Designing an antibody Fv against the ribosomal silencing factor RsfS

The starting design is an antibody Fv of 228 residues that sits across several strands and loops of its target, the ribosomal silencing factor RsfS from an Omnitrophica bacterium. All structures here are computed, and every statement about binding rests on calculation and not on experiment.

Target sequence: MNASSSEVKAKVLKLLEFVLEKQANEPVILDVRKTGLSDYFIICSAPSEEQVRAIYNQVLKQCKKNKIKIYHRQDDELSCWVLLDFFDVILHVFTDEARYFYNLEYLWQPAIKMSSIPPAPKKSSKT

Starting design: VH: EVKLLESGGGLVQPGGSLKLSCAASGFPFNKEWMNWVRQAPGKGLEWIGEIDPDSSYINYTPSLKDKFIISRDNAKNTLYLQMIKVRSEDTALYYCVRQDFVLVRLESWGQGTLVTVSA VL: QAVVTQESALTTSPGETVTLTCRSSTGAIAEGQAVNWVQEKPDHLFTGLIGGTNKRFPGVPARFSGSLIGDKAALTITGAQTEDEAIYFCALLYRRLWVFGGGTKLTVL

Folding the sequences together gives this model.
């Protein structure tokens, strides 16, 4: 059964919270409903593969706690790109370098940012 | 070079069963989404279903879900299609197709294996 | 269930430009919708041409291009060649279900 638009957006907000708990860089939401694959992509990044794995594991832990179903996932031990498929949302966690290289954010032009649910701005740390 | 080679087709009686294979090489099979597609005489292409890299997600055309079982063996780089209680309308060429999940592209096609259902 | 419609047959001549179209019963094909074009040549040889609406697969000649025209997806062959005589299918994805068009037989005379 298809979730309502508000249920999907609530899931997006929870997933954003989970990645930000592990200090994911610059999370972006893409509206990909027209692709036929999913409704939204969440794309975020981290400086290293170890930190990408940490974000991924945090999201898995929180999804279990919150009873959020995962349809498909990639469990490679260290990877520059990991994916969690929630059917109506797909979470992508990249290393910063891989995010730039694969450039999914521009592949689905003209993907539109969700202005109603902006990611919380990260206070930059000084080194 | 990417290669997909279907096998296991042949003549089968109505009500019988048959298991098709697709041997894959030239790409990381264990990381790719795979599909089955068929082409019956006088008809176009019909998508049967898909399977994700680790068999955790399998999806079918709804009208076909009770007729087919998709599976894979990543150690053997092989995709399977089990056909159940075949009927004459199941006479077709059966193709395996590699898909890029994120880019949504039907990347590579095999040459098909023919299944003929005849009394 | 979605229906994908294509011309059943088109005829062109070598050197001419020909455009094949693909229409969805569910509405206009939008920018961002994953459209695939596949060529079938004799003895059931299928070759992917275009994915993601306008992205050629590696090795596909530059005379093949994909676009949106009005509400439809389009495959254009600029300067058709005799070896382009084939059947061309479009495929669309609907909630992870692939739907193929009926195919367009292109004759090059």
């Amino acid at each position: 059964m298809n979730a309502s638009s508000s249920e999907v957006k609530a899931k997006v907000l929870k997933l954003l919270e989970f990645v930000l708990e592990k200090q994911a860089n610059e999370p972006v939401i893409l509206d990909v409903r027209k692709t036929g694959l999913s409704d939204y992509f969440i794309i975020c990044s981290a400086p290293s593969e170890e930190q990408v794995r940490a974000i991924y594991n945090q999201v898995l832990k929180q999804c279990k706690k919150n009873k959020i179903k995962i349809y498909h996932r990639q469990d490679d031990e260290l990877s520059c790109w990991v994916l969690l498929d929630f059917f109506d949302v797909i979470l992508h966690v990249f290393t910063d370098e891989a995010r730039y290289f694969y450039n999914l954010e521009y592949l689905w032009q003209p993907a539109i940012k969700m202005s109603s649910i902006p990611p919380a701005p990260k206070k930059s740390s000084k080194t | 070079e990417v290669k997909l080679l279907e096998s296991g087709g042949g003549l089968v009686q109505p009500g019988g069963s048959l298991k098709l294979s697709c041997a894959a090489s030239g790409f990381p099979f264990n990381k790719e989404w795979m599909n089955w597609v068929r082409q019956a005489p006088g008809k176009g292409l019909e998508w049967i279903g898909e399977i994700d890299p680790d068999s955790s997600y399998i999806n079918y055309t709804p009208s076909l879900k009770d007729k087919f079982i998709i599976s894979r063996d990543n150690a053997k780089n092989t995709l399977y299609l089990q056909m159940i209680k075949v009927r004459s309308e199941d006479t077709a060429l059966y193709y395996c197709v590699r898909q890029d999940f994120v880019l949504v592209r039907l990347e590579s096609w095999g040459q098909g294996t023919l299944v003929t259902v005849s009394a | 269930q979605a229906v994908v419609t294509q011309e059943s047959a088109l005829t062109t001549s070598p050197g001419e430009t020909v455009t094949l179209t693909c229409r969805s019963s569910t509405g206009a094909i939008a920018e961002g919708q994953a459209v695939n074009w596949v060529q079938e040549k004799p003895d059931h040889l299928f070759t992917g041409l275009i994915g993601g609406t306008n992205k050629r697969f590696p090795g596909v000649p530059a005379r093949f291009s994909g676009s949106l025209i009005g509400d439809k997806a389009a495959l254009t062959i600029t300067g058709a060649q005799t070896e382009d005589e084939a059947i061309y299918f479009c495929a669309l994805l609907y909630r992870r279900l692939w739907v193929f068009g009926g195919g367009t037989k292109l004759t090059v005379l």

Numbering runs sequentially along each chain, and binder residues are marked heavy or light. CDR-H3 covers a largely hydrophobic surface: heavy F101 rests on target L37, L83 and I90, heavy V102 on W81, H92 and L104, heavy L103 on L107, and heavy V104 on L37 and W108. Nearby, heavy W33, D52 and P53 gather around target H72, and heavy Y57 meets Y71.

In CDR-L3, light L93 lies against target G36 and L37. Light R95 and R96 hydrogen-bond to G36 through the backbone, and light R96 also forms a salt bridge with target D85. In CDR-L1, light A30 and Q33 touch target K34, while light E31 reaches P110.

Each round makes one or more substitutions in the template, the best design so far, and is judged against it.

Round 1. Heavy V104A gives a predicted gain. The valine packs against target L37 and W108, whereas the alanine makes no steady contact with the target. Lost contacts do not explain an improvement, though a smaller side chain may let CDR-H3 and its neighbours settle more comfortably. Heavy A104 enters the template.

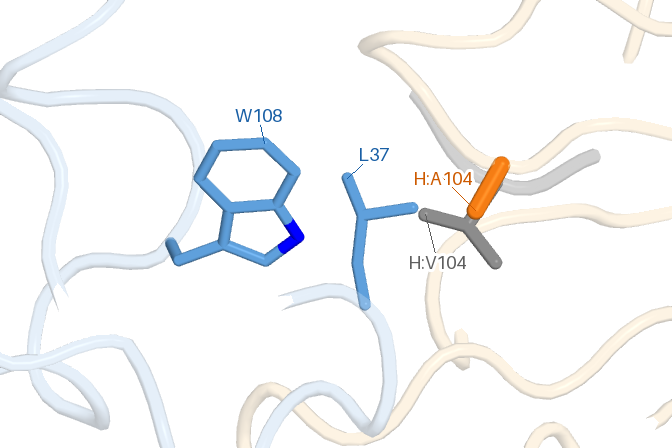
Heavy V104A beside target L37 and W108, with the old side chain in gray, the new one in orange and target residues in blue. The close-ups each come from a single predicted structure, whose polar contacts are dashed; some don't hold up in repeat predictions, and the text doesn't count them.

Round 2. Heavy D52F ranks far lower, and the template keeps its aspartate. Both side chains pack against target H72, so the contact alone does not account for the result. A small carboxylate can be a good polar partner for histidine, and a bulky, nonpolar ring may fit poorly in this part of CDR-H2.

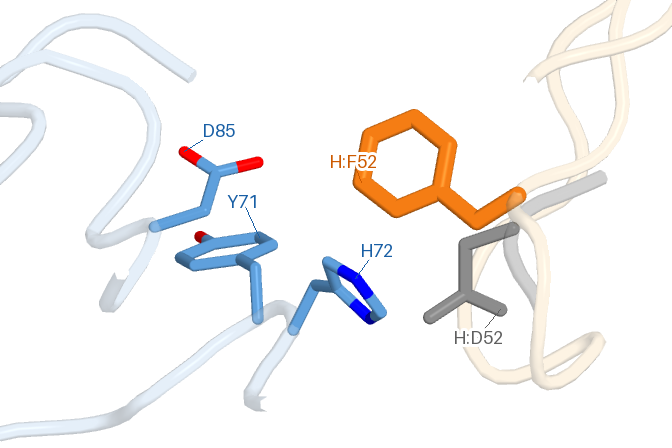
Heavy D52F with target Y71, H72 and D85.

Round 3. Heavy F101L brings a large predicted loss. In the template, the phenylalanine lies against target L37 in a loop and H72, L83 and I90 on the strands. With leucine, the complex can no longer be modelled with confidence, so there are no new contacts to interpret. Hydrophobicity alone seems insufficient here, and the reach and flat face of the ring probably matter. Heavy F101 stays.

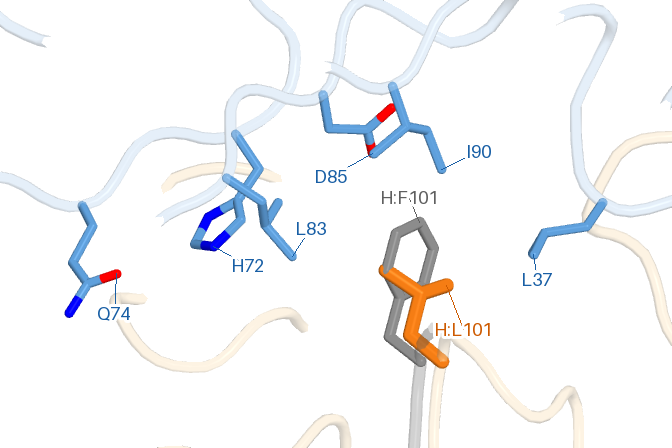
Heavy F101L with target L37, H72, Q74, L83, D85 and I90.

Round 4. With light L93Y, the design ranks far lower. The leucine fits against target G36 and L37, and the tyrosine variant yields no reliable placement of the antibody. Because glycine has no side chain, a residue packing on it comes close to the backbone, where a long, rigid phenol may not fit. The substitution is dropped.

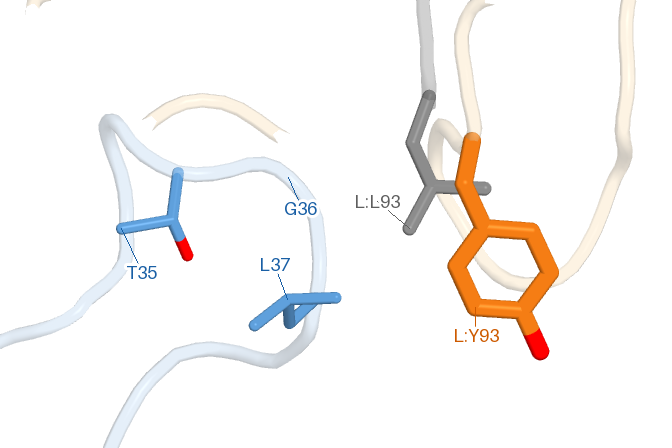
Light L93Y with target T35, G36 and L37.

Round 5. Light E31D leaves the ranking about the same. The template's glutamate touches target P110 and A111, while the aspartate, shorter by a methylene but equal in charge, touches only A111. The contact with P110 therefore appears to contribute little. The template retains light E31.

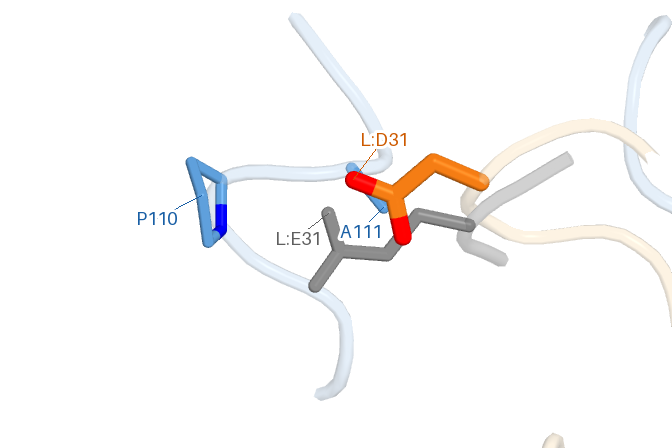
Light E31D with target P110 and A111.

Round 6. Light A30L produces a predicted loss. Alanine and leucine both pack against K34, in a helical part of the target, and the larger residue finds no new partner. Its extra hydrophobic bulk may be awkward beside a charged lysine, although the contacts do not settle the cause. Light A30 remains.

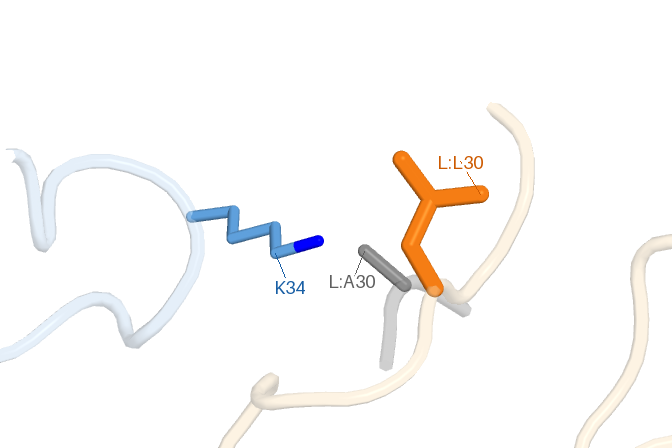
Light A30L next to target K34.

Round 7. Heavy F101W ranks far lower. Where phenylalanine sits against target L37, H72, L83 and I90, tryptophan leaves the binding arrangement uncertain. Together with round 3, this suggests a site that selects for shape: leucine may underfill it, and the larger indole may crowd it. The template is unchanged.

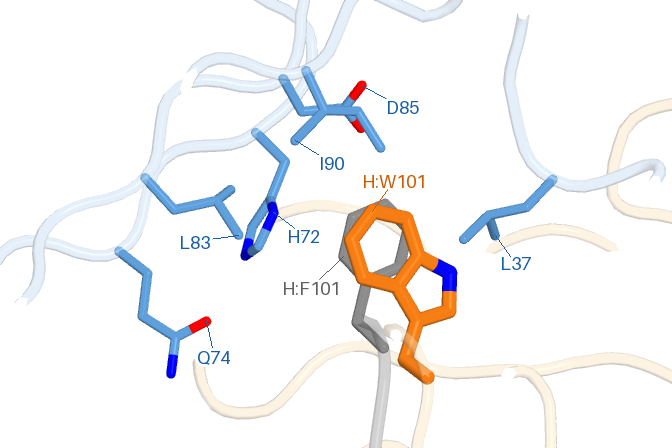
Heavy F101W with target L37, H72, Q74, L83, D85 and I90.

Round 8. Heavy E32K ranks higher and is carried forward. Neither residue at this CDR-H1 position has a steady contact with the target, so direct packing offers no explanation. Reversing the charge could improve longer-range attraction to acidic target residues such as D75 and D76, or it could alter the loop itself.

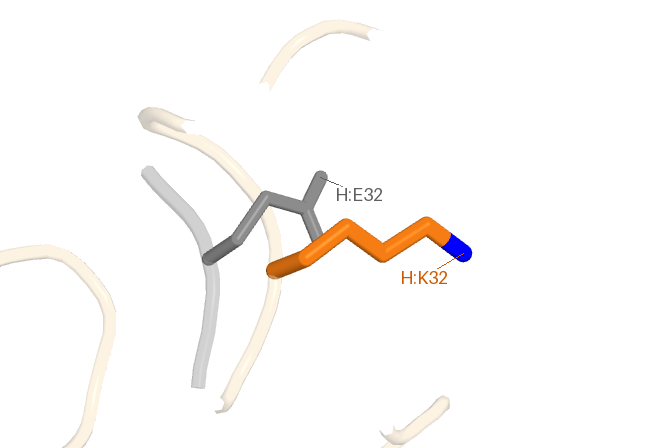
Heavy E32K, with no target residue close enough to be drawn.

Round 9. Light A30P makes no appreciable difference to the ranking. Proline keeps the contact that alanine has with target K34, while elsewhere light R95 stops packing against target F87. Read alongside round 6, this suggests that the position tolerates a compact side chain better than a projecting one. The template keeps alanine.

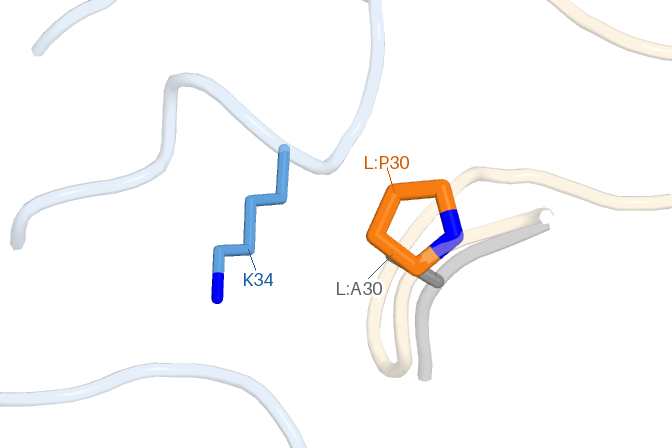
Light A30P next to target K34.

Round 10. Heavy Q99M, heavy D100H, light T53S and light Y94F together give a predicted gain. The heavy positions, both in CDR-H3, lack steady target contacts before and after. Light S53 packs against target W108 as the threonine does, and light F94, like the tyrosine, only grazes target G36. The contacts thus leave the gain unexplained. Removing an acidic charge or changing the support beneath the loops may help, but no single substitution can take the credit. All four join the template.

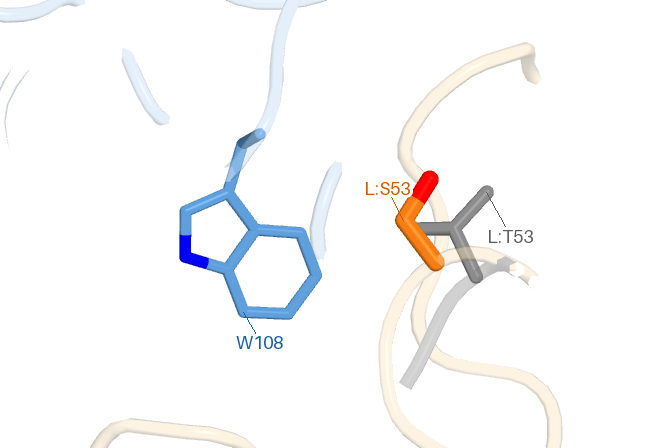
Light T53S, one of this round's substitutions, beside target W108.

Round 11. The combination of heavy K31N, heavy L103G, light G52V and light S53A ranks lower. Heavy K31 brushes target D75 and D76, whereas the asparagine brushes Q74. Heavy L103 packs against target L107, but the glycine makes only a faint contact with W108. Light V52 rests more fully on target W108 than the glycine it replaces, and light A53 keeps the serine's contact with that ring. Elsewhere, heavy S56 loses its contact with target H72. Giving up the leucine's packing and the lysine's charge could each be costly, but their effects cannot be separated from the rest. None of the four is kept.

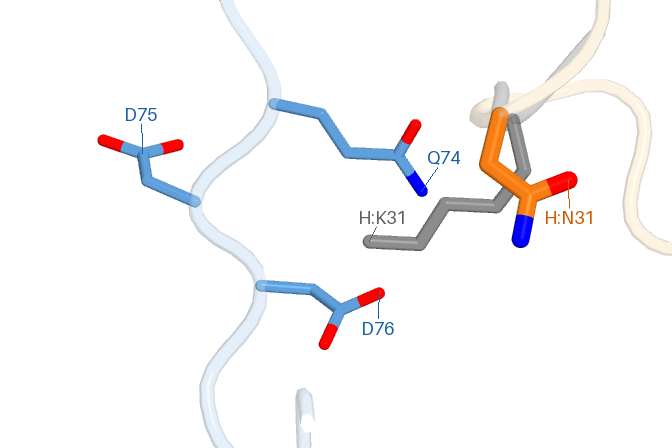
Heavy K31N, one of this round's substitutions, with target Q74, D75 and D76.

Round 12. Light A30P, now made in the updated template, again ranks about level. Proline and alanine both touch target K34. The agreement with round 9 suggests that this loop accepts proline's backbone constraint without benefiting from it, and alanine stays.

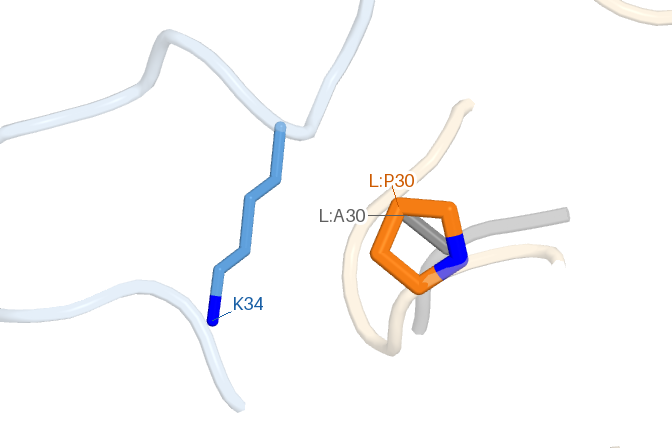
Light A30P in the updated template, next to target K34.

Round 13. A predicted loss follows light L93Q. Glutamine keeps the leucine's contact with target G36 but gives up L37, and heavy S56 also loses its packing on target H72. A polar amide is probably a poorer partner for the nonpolar side chain of target L37. With round 4, this points to a need for a hydrophobic residue of moderate size, and light L93 is retained.

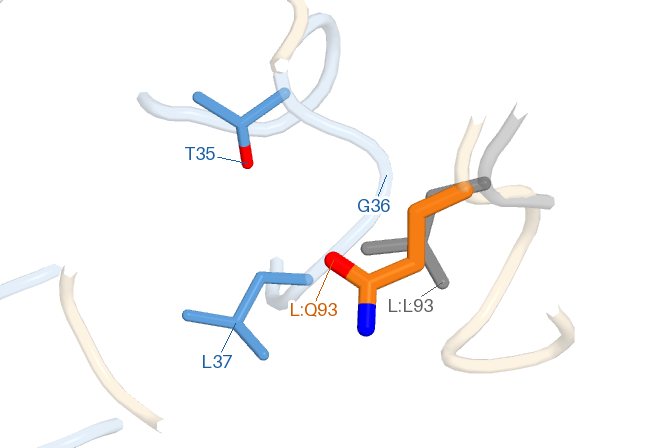
Light L93Q with target T35, G36 and L37.

Round 14. Light S53M leaves the ranking essentially unchanged. Serine and methionine both pack against target W108, and the longer side chain gains no further partner. This CDR-L2 position appears tolerant of size and polarity. The template keeps serine.

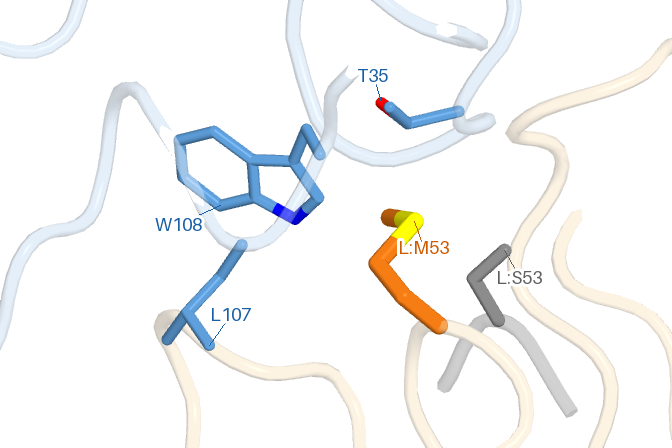
Light S53M with target T35, L107 and W108.

The best design overall is the template from round 10. It carries heavy E32K, Q99M, D100H and V104A with light T53S and Y94F, ranks far higher than the start, and has a confidently predicted interface.

Final design: VH: EVKLLESGGGLVQPGGSLKLSCAASGFPFNKKWMNWVRQAPGKGLEWIGEIDPDSSYINYTPSLKDKFIISRDNAKNTLYLQMIKVRSEDTALYYCVRMHFVLARLESWGQGTLVTVSA VL: QAVVTQESALTTSPGETVTLTCRSSTGAIAEGQAVNWVQEKPDHLFTGLIGGSNKRFPGVPARFSGSLIGDKAALTITGAQTEDEAIYFCALLFRRLWVFGGGTKLTVL

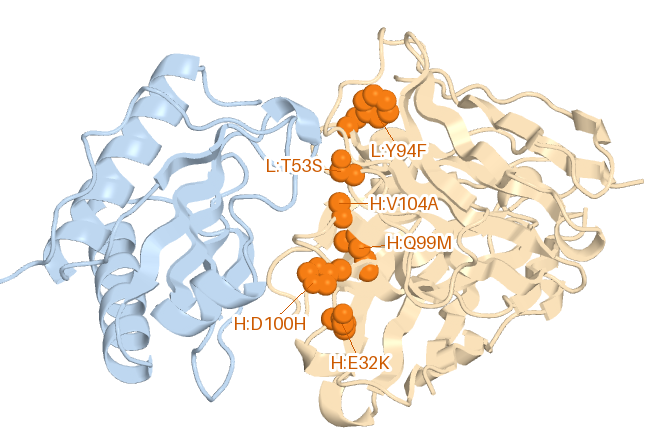
The whole final complex, with the target in pale blue, the binder in pale orange and side chains that differ from the start as orange spheres.

Against this target, the predictions favor a closely fitted hydrophobic core. The clearest preferences are phenylalanine at heavy 101, against target L37, H72, L83 and I90, and leucine at light 93, against target G36 and L37. Heavy V102 and L103 extend the core toward target W81, L104 and L107, although the valine is never varied and the leucine changes only within a group.

Around the core, the models favor aspartate over phenylalanine at heavy 52, beside target H72. The final model also has hydrogen bonds from heavy W33 to target H72 and Q74, from light A34 to target T35, and from light R95 and R96 to target G36, along with the salt bridge from light R96 to target D85. No round tests these residues.

The predicted gains come mostly from positions with little or no direct contact in the final complex, including a small alanine at heavy 104 and a lysine in place of glutamate at heavy 32. Light 31 and 53 accept the single substitutions tried, and light 30 suits a compact residue. The predictions argue against resizing heavy F101, making light 93 aromatic or polar, and adding hydrophobic bulk at heavy 52 or light 30.